Reading the interface between a minibinder and the UPF0246 protein F3D3_2818

The target was F3D3_2818, a UPF0246 family protein from Fusibacter, and the sequence used may be one domain of it. The starting design was a minibinder of 78 residues.

Target sequence: MKIIMSPSKTQRTPSSESPLCYSPEKHITYFSPEQDTLTNQVISTLLLEDFSRIYKDKSDYYETHYKNFNKHERLPAIHSYTGLVFKQLELQNYNKADFNYIDQHLIILSALYGMTSPFDPIKPYRLDFQMKIKNLNLYTHWHDYIQALFKENEIIIDLASNEFSKMVTLPKITIHFREDTQGKLINKATFAKMARGKMIHLMTKERIKTVKALKSVTFDGYAFNASISDSNNLYYVRSTNL

Starting binder sequence: QALEIDDDDDADDEEQIEKLLQEFQRAFPDGSIPARVNRRYARAQASDDDGDFQAFLEDLFRLMDLYLADERRRRRRR

Predicted complex (target, then binder):
């Protein structure tokens, strides 16, 4: 069973004064010479762009950043991203067994690196699959490479956002979070992001390895709703108690 | 609609939070709870303290519950 998640648009910059981040001596890696070639093609093509069109008021920063990409330091992916989903993981409360669970089960998608394990070392970047780069479609660039990395008949739990979810076209089980307003179900993206991160946290702490066990997870008033779910779409609904 | 998707799932976290806070400000114009949540958000943005951000998130959940309950009352009276 694999759990796919989105990267964050924000990342921690490595520094010599940063606390040591846990990384196991042996971990799953999706890095390869082929992946490195695909990543370098993205950077080379991006450097041909007008950075003011893509990055606007940050164009000088990102142009310098990508021109010097070989000089940047790396962090394990799970320790690099700082967005709302990653804050909900509560990595500061992880023991070695928790880190082993995410090594075995968690996949972080990336428009620059394709597919990463939590402990694959990455450099800071700002790039999404929907970004329009002249002469490069990032979905087409990564699609076949990413699909080939999954085992045949792998159970894929989809906790990624729509943009990143689209990259995985194999059979998968998508997890949906909804707020119940008197029988009307609405999606609030901020709460859905928090819920995706908390779901990964609870799956980690509870060593969840089956879809049956996943359906029993509850938190923050969210509970699995079988009546609106099917085999490929699991809905968790939060109701107010007022 | 029981299964409506109504937010941009791929927007920046800060953009989504700020849009949500504006929605709450319009819903609660007398303002004490939204004002506290806005102040905690500003503190969390100015600080690298995880405790400040966690306090903001706890207030955000409480405010969402109040917002959903207020919407329910308005619907019943119409």
């Amino acid at each position: 069973m694999k759990i796919i998640m989105s990267p964050s648009k924000t990342q921690r910059t490595p520094s010599s004064e940063s606390p040591l981040c846990y990384s196991p001596e042996k971990h799953i890696t999706y890095f390869s010479p082929e992946q490195d070639t695909l990543t370098n093609q993205v950077i080379s093509t991006l450097l041909l762009e007008d950075f003011s069109r893509i990055y606007k008021d940050k164009s000088d920063y990102y142009e310098t950043h990508y021109k010097n990409f070989n000089k940047h330091e790396r962090l394990p992916a799970i320790h690099s991203y700082t967005g709302l989903v990653f804050k909900q993981l509560e990595l500061q409360n992880y023991n070695k067994a928790d880190f082993n669970y995410i090594d075995q089960h968690l996949i972080i998608l990336s428009a620059l690196y394709g597919m990463t394990s939590p402990f694959d070392p990455i450099k800071p970047y700002r790039l999404d699959f929907q970004m329009k780069i002249k002469n490069l479609n990032l979905y087409t660039h990564w699609h076949d490479y990413i699909q080939a990395l999954f085992k045949e008949n792998e159970i894929i739990i989809d906790l990624a956002s729509n943009e990143f979810s689209k990259m995985v076209t194999l059979p998968k089980i998508t997890i949906h979070f909804r707020e119940d307003t008197q029988g009307k179900l609405i999606n609030k993206a901020t709460f859905a992001k928090m819920a995706r991160g908390k779901m990964i946290h609870l799956m980690t702490k509870e060593r969840i390895k089956t879809v049956k066990a996943l359906k029993s997870v509850t938190f923050d008033g969210y509970a699995f709703n079988a009546s609106i779910s099917d085999s490929n779409n699991l809905y968790y609904v939060r109701s107010t108690n007022l | 609609q029981a299964l409506e998707i109504d937010d941009d799932d791929d927007a920046d976290d800060e953009e989504q939070i700020e849009k949500l806070l504006q929605e709450f400000q319009r819903a609660f114009p007398d303002g004490s709870i939204p004002a506290r949540v806005n102040r905690r958000y500003a503190r969390a943005q100015a600080s690298d303290d995880d405790g400040d951000f966690q306090a903001f998130l706890e207030d955000l959940f409480r405010l969402m519950d109040l917002y959903l309950a207020d919407e329910r009352r308005r619907r019943r009276r119409r």

The site spanned helices, strands and loops of the target. It included the nonpolar Leu84, Phe191 and Met194, and the basic Lys9, Arg126, Lys188, Lys193, Arg196 and Arg238. The binder approached it with an aspartate-rich loop near its N-terminus and with its first and third helices. Nothing was measured in a lab, so every structure and outcome here is a computed prediction.

Trial 1 made M64L, and predicted binding was weaker than for the starting design. The binder's Met64, in the third helix, had packed against the target's Lys188 and Phe191. Leucine is also nonpolar, but it is shorter and branched, and may have fitted this spot less well. The variant could not be placed reliably on the target, so its contacts were unknown.

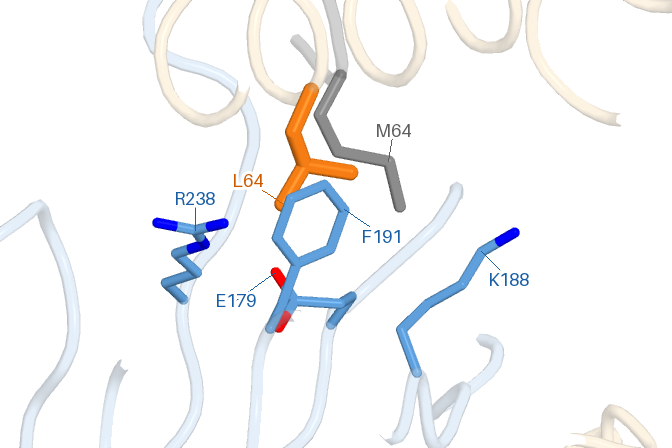
M64L is shown near the target's Lys188 and Phe191, with the old side chain gray, the new one orange and target residues blue. Throughout, dashed lines are the polar contacts of just the one model drawn; the description keeps to bonds found in a majority of the models.

Trial 2 combined D12P/R76Y and scored far below the starting design. The binder's loop residue Asp12 had lain against the target's Lys9 and formed a salt bridge with Arg126, while Arg76, in the third helix, only grazed the target's Gln182. Proline removes the charge and restricts the backbone, a plausible cost, but no dependable pose emerged and the two mutations were not separated.

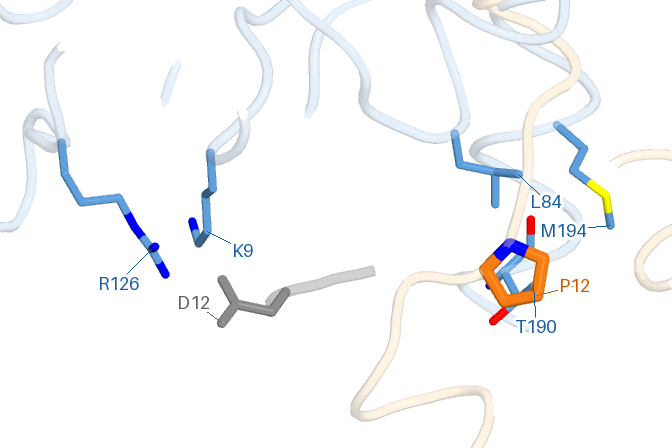
D12P is overlaid on the earlier pose, with the target's Lys9, Leu84 and Arg126.

In trial 3, the predicted effect of D9I/L60E was strongly negative. The binder's Asp9, in the loop, had formed a salt bridge with the target's Arg196 and a hydrogen bond to the backbone of Asn162. Leu60, in the third helix, had rested on the target's Phe191. Isoleucine cannot make those polar bonds, and glutamate brings a charge to a nonpolar contact. Either could have mattered, and the variant's position was too uncertain to say more.

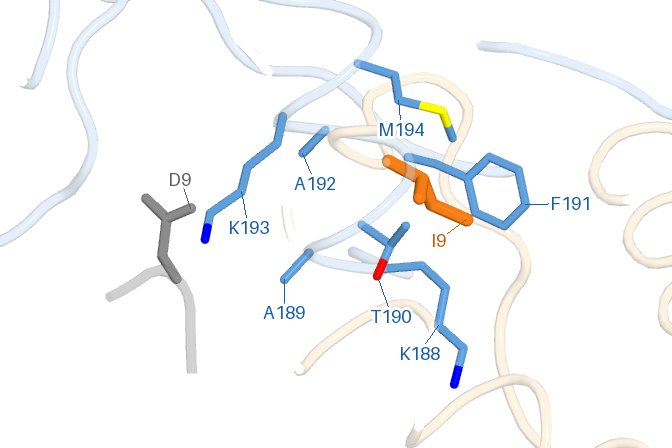
D9I is overlaid on the earlier pose, with the target's Ala189, Thr190 and Lys193.

Trial 4 introduced D8A/M64Q, which underperformed the starting design in silico by a wide margin. The binder's Asp8 had only brushed the target's Ala189. Glutamine at position 64 offered a polar amide where methionine had met the target's Phe191, probably a poor match, though the loop's lost charge could also have contributed. Again there was no trustworthy pose to inspect.

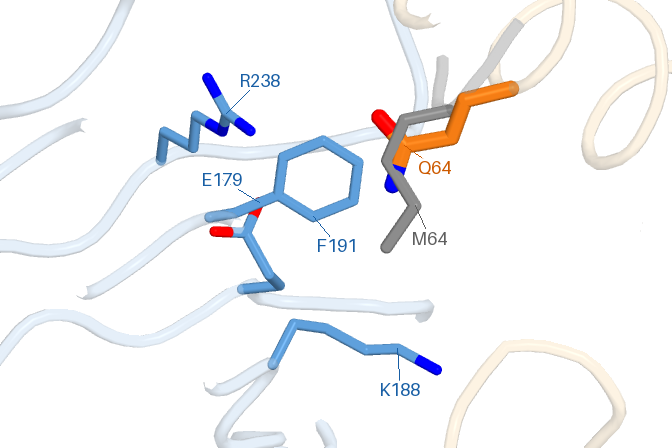
M64Q is shown with the target's Glu179, Lys188, Phe191 and Arg238.

Trial 5 tested E23N/L68M and was computed to be unfavorable. The binder's Glu23, in the first helix, had formed a salt bridge with the target's Lys188, and Leu68, in the third, had packed against the target's Glu179, Thr181 and Ile186. Neither replacement kept a steady contact. The binder shifted, and its Asp6 took over from Asp7 at the target's Lys188 and Ala189, which apparently did not make up for the losses.

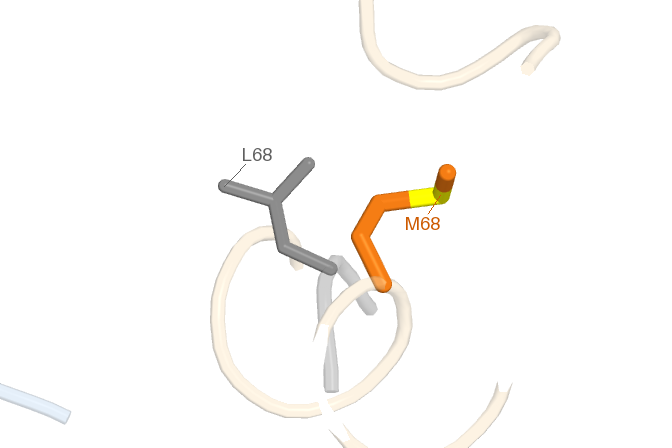
L68M is shown with the old binder laid onto the new pose and no target residue near enough to draw.

With Q16L/F61Y in trial 6, predicted binding was stronger than for the starting design. In the first helix, Gln16 had hydrogen-bonded to the target's Lys193. Leu16 gave up that bond but packed against both Lys193 and Ala189, as suits a nonpolar side chain beside a methyl group and a lysine's hydrocarbon stem. In the third helix, Tyr61 kept phenylalanine's contacts with the target's Phe191, Met194 and Arg238, and added a hydrogen bond to Asp220 and a backbone hydrogen bond with Arg238. The binder's Asp7 and Asp12 also gained salt bridges to the target's Lys188 and Lys9, respectively. Neither mutation could be credited alone, and both were carried forward in the best design so far.

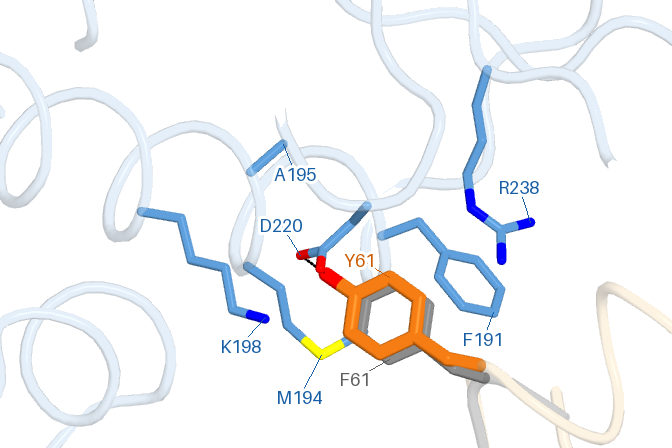
F61Y is shown with the target's Phe191, Met194, Asp220 and Arg238.

Trial 7, D10G/N38R, scored far below the best design so far. The binder's loop residue Asp10 had hydrogen-bonded to the target's Ser161 and the backbone of Glu163, packing against Asn162 and Glu163 despite the nearby like charge. Glycine kept only backbone hydrogen bonds, to the target's Lys9 and Glu163. The binder's Asp7 also lost its hold on the target's Lys188 and Ala189, suggesting a loosened loop, although Asp8 gained a salt bridge to the target's Arg196. Position 38, in the second helix, had no steady target contact before or after.

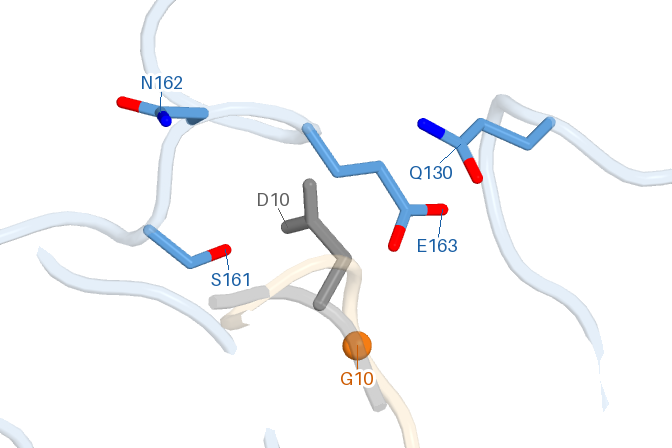
D10G is shown with the target's Gln130, Ser161, Asn162 and Glu163.

Trial 8 made I5V/D9E, and the predicted effect was negative. In the binder's loop, Ile5 had packed against the target's Lys184 and Ile186 and shared a backbone hydrogen bond with Asn187, whereas the smaller valine made no steady contact. Glu9 kept the salt bridge to the target's Arg196 but left Ser161 and Asn162 for Ala189 and Lys193. The binder's Asp7 lost its salt bridge to the target's Lys188.

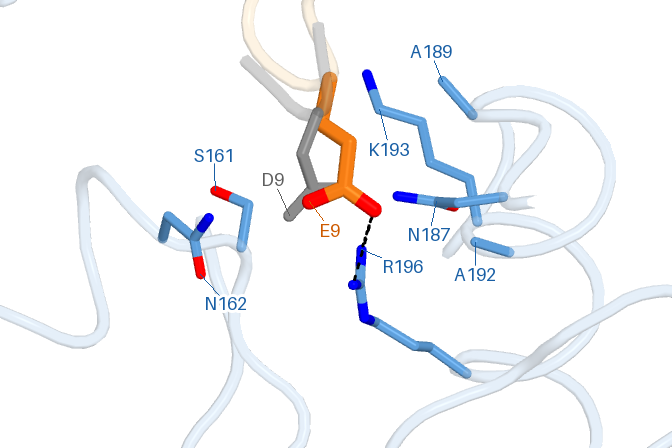
D9E is shown with the target's Ser161, Asn162, Ala189, Lys193 and Arg196.

A2Q/D9E, in trial 9, underperformed the best design so far in silico. Neither residue at binder position 2 held on to the target. Glu9 moved much as before, also hydrogen-bonding to the target's Asn187, and the salt bridge from Asp7 to the target's Lys188 again disappeared, along with some third-helix contacts. In this background, the longer acid may have disturbed its neighbors in the loop.

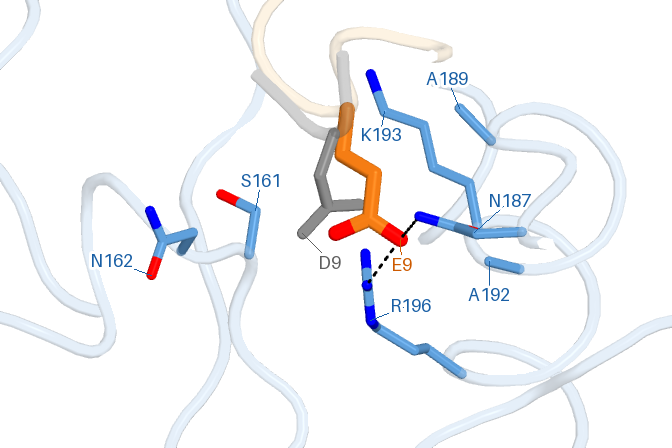
D9E is shown with the target's Asn162, Asn187, Ala189, Lys193 and Arg196.

Trial 10 returned to M64L, now on the best design so far, and was computed to be unfavorable. Met64 had been packing against the target's Glu179 and Phe191, whereas Leu64 lay against Arg238 in a shifted pose. The binder's Leu57 lost the target's Leu84 and Met194, and Asp7 lost its salt bridge. Methionine's flexible, unbranched chain may help seat the third helix.

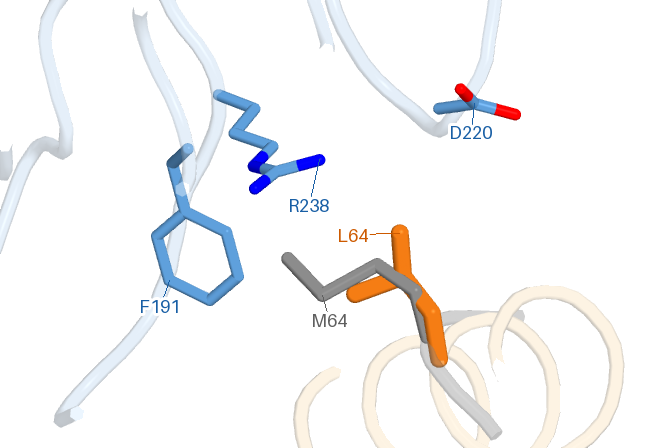
M64L is shown with the old binder laid onto the new pose, near the target's Phe191, Asp220 and Arg238.

For D6Q/L57M in trial 11, predicted binding was much weaker. In the loop, Gln6 packed against the target's Asn187, which Asp6 had only skimmed. In the third helix, Leu57 had spanned the target's Leu84 and Met194, but methionine kept only Met194, while the binder's Ile17 picked up Leu84. Asp7's salt bridge and Tyr61's backbone hydrogen bond were lost. Reduced loop charge and poorer packing were both possible causes.

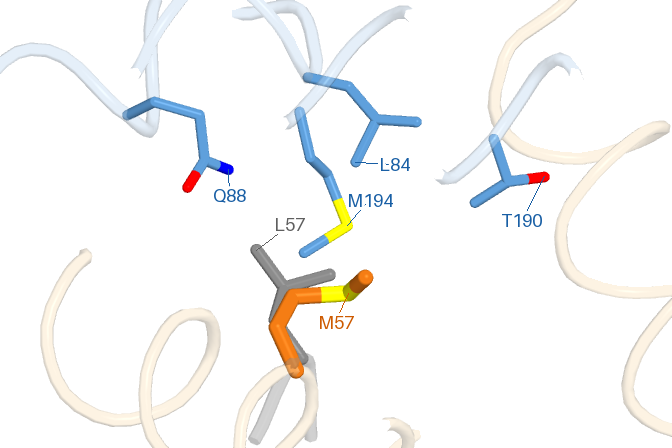
L57M is shown with the target's Leu84, Gln88, Thr190 and Met194.

Trial 12 isolated D10G, which scored below the best design so far. Gly10 made only glancing contact with the target's Lys9 and Gln130, and the binder's Asp7 again came away from the target's Lys188 and Ala189. This supported the inference that Asp10 anchored the loop. The larger drop in trial 7 suggested an added cost from N38R, which the contacts did not explain.

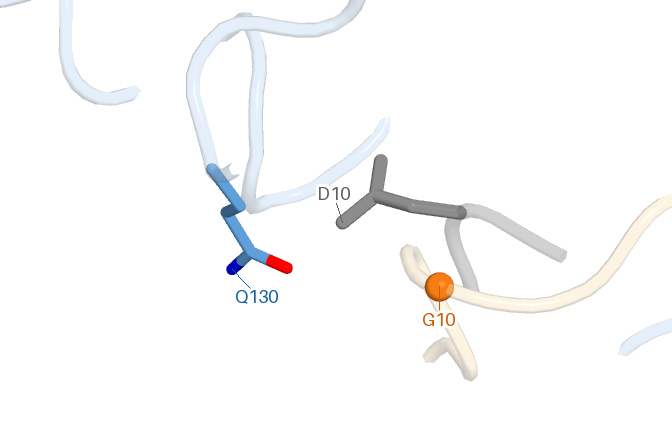
D10G is shown with the old binder laid onto the new pose, near the target's Gln130.

In trial 13, M64Y was computed to be unfavorable. Tyr64 kept methionine's packing on the target's Glu179 and Phe191 and added Lys188. However, the binder's Tyr61 lost its backbone hydrogen bond with the target's Arg238, and Ala69 lost the target's Leu242. The rigid ring may have nudged the helix, so extra contact at one position did not ensure a better overall fit.

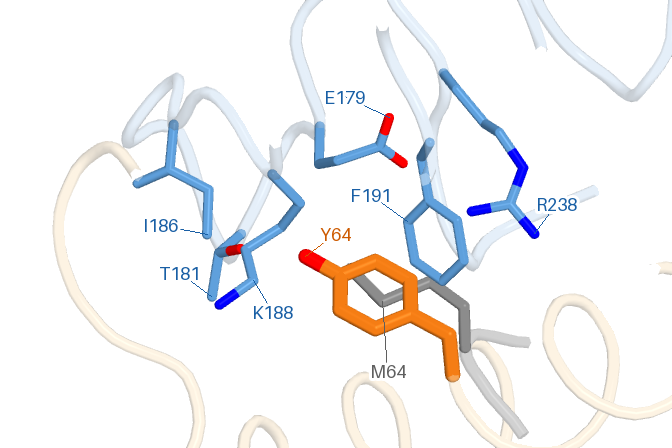
M64Y is shown with the target's Glu179, Lys188, Phe191 and Arg238.

Trial 14 made F53W, which outperformed the best design so far in silico and was carried forward. Phe53, in the third helix, had packed against the target's Leu84 and Lys87. Trp53 kept Lys87, and the binder's Ile17 took up Leu84. A broad indole ring can lie favorably along a lysine side chain, which may account for the gain, though the contacts alone did not establish this.

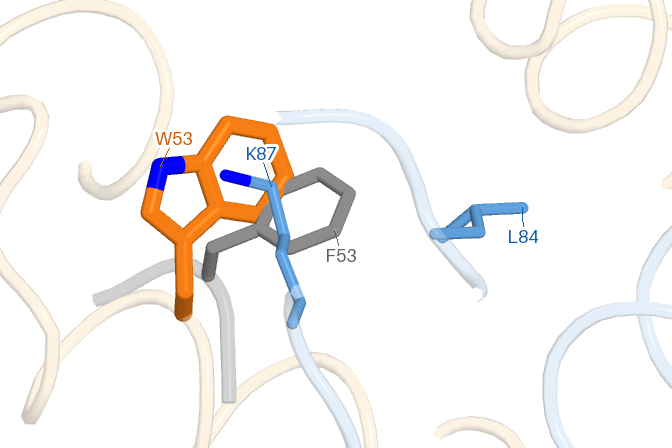
F53W is shown with the target's Leu84 and Lys87.

The predicted effect of D10N/F24Y in trial 15 was strongly negative. Asparagine removed the like-charge pairing with the target's Glu163 but lost Asp10's hydrogen bonds to Gln130, Ser161 and the Glu163 backbone. In the first helix, Phe24 had packed against the target's Phe191, while tyrosine made no steady contact. The binder's Leu60 also lost Phe191, and Asp12 lost its salt bridge to the target's Lys9. Both the loop and the nonpolar patch suffered, so the cause could not be assigned to one mutation.

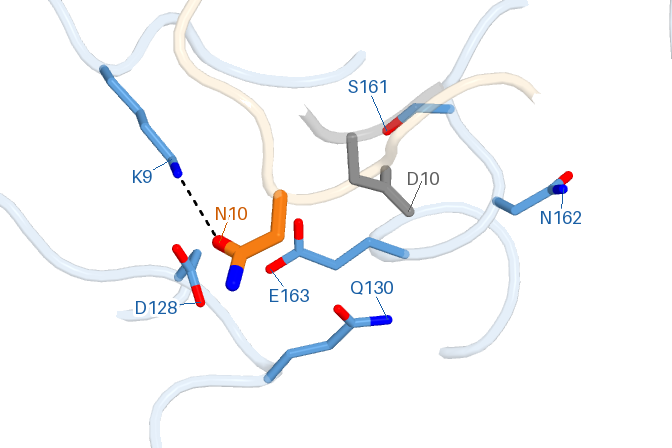
D10N is shown with the target's Lys9, Gln130, Ser161 and Glu163.

Trial 16 repeated I5V/D9E, now with Trp53 present, and it scored above the best design so far and was kept. Here Ile5 had only grazed the target, as did valine, so there was little packing to lose. Glu9 kept the salt bridge to the target's Arg196, packed against Asn162 and made a backbone hydrogen bond with Lys193. The binder's Asp7 retained its salt bridge to the target's Lys188, unlike in trial 8. The pair's value seemed to depend on background, although the contacts did not show how Trp53 could influence the loop.

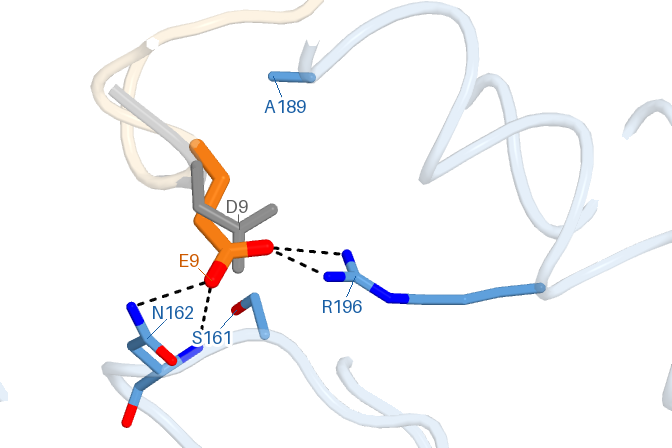
D9E is shown with the target's Ser161, Asn162, Ala189 and Arg196.

The overall best design carried I5V/D9E/Q16L/F53W/F61Y. It scored far above the starting design, and its interface was predicted with confidence.

Final binder sequence: QALEVDDDEDADDEELIEKLLQEFQRAFPDGSIPARVNRRYARAQASDDDGDWQAFLEDLYRLMDLYLADERRRRRRR

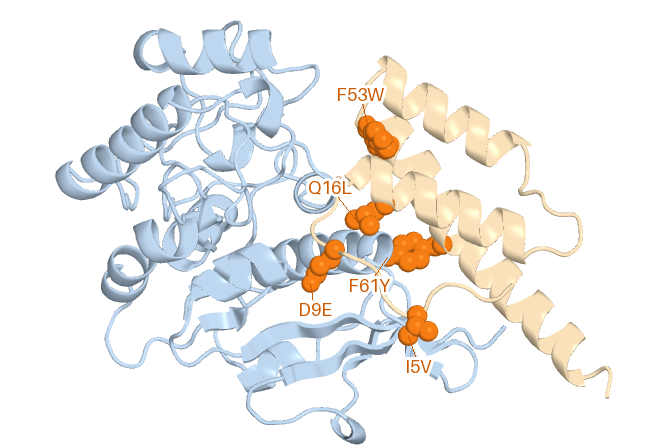
The whole final complex is shown with the target pale blue, the binder pale orange and the side chains that differ from the start as orange spheres.

For this target, the predictions favor acidic residues facing its basic side chains: binder positions 7 and 23 at Lys188, 9 at Arg196, 12 at Lys9 and Arg126, 13 at Lys193, and 65 at Arg238. They favor aspartate at position 10 for its hydrogen bonds, while the choice of aspartate or glutamate at 9 depended on context. Around the target's Leu84, Ala189, Phe191 and Met194, they favor nonpolar packing from the binder's Leu16, Ile17, Leu20, Phe24, Leu57, Leu60 and Met64, together with Tyr61 beside the target's Asp220 and Trp53 against the target's Lys87. They argue against glycine at 10 and leucine or tyrosine at 64. Less directly, because these mutations came in pairs, they also argue against removing the loop's acids or bringing polar groups up to the target's Phe191.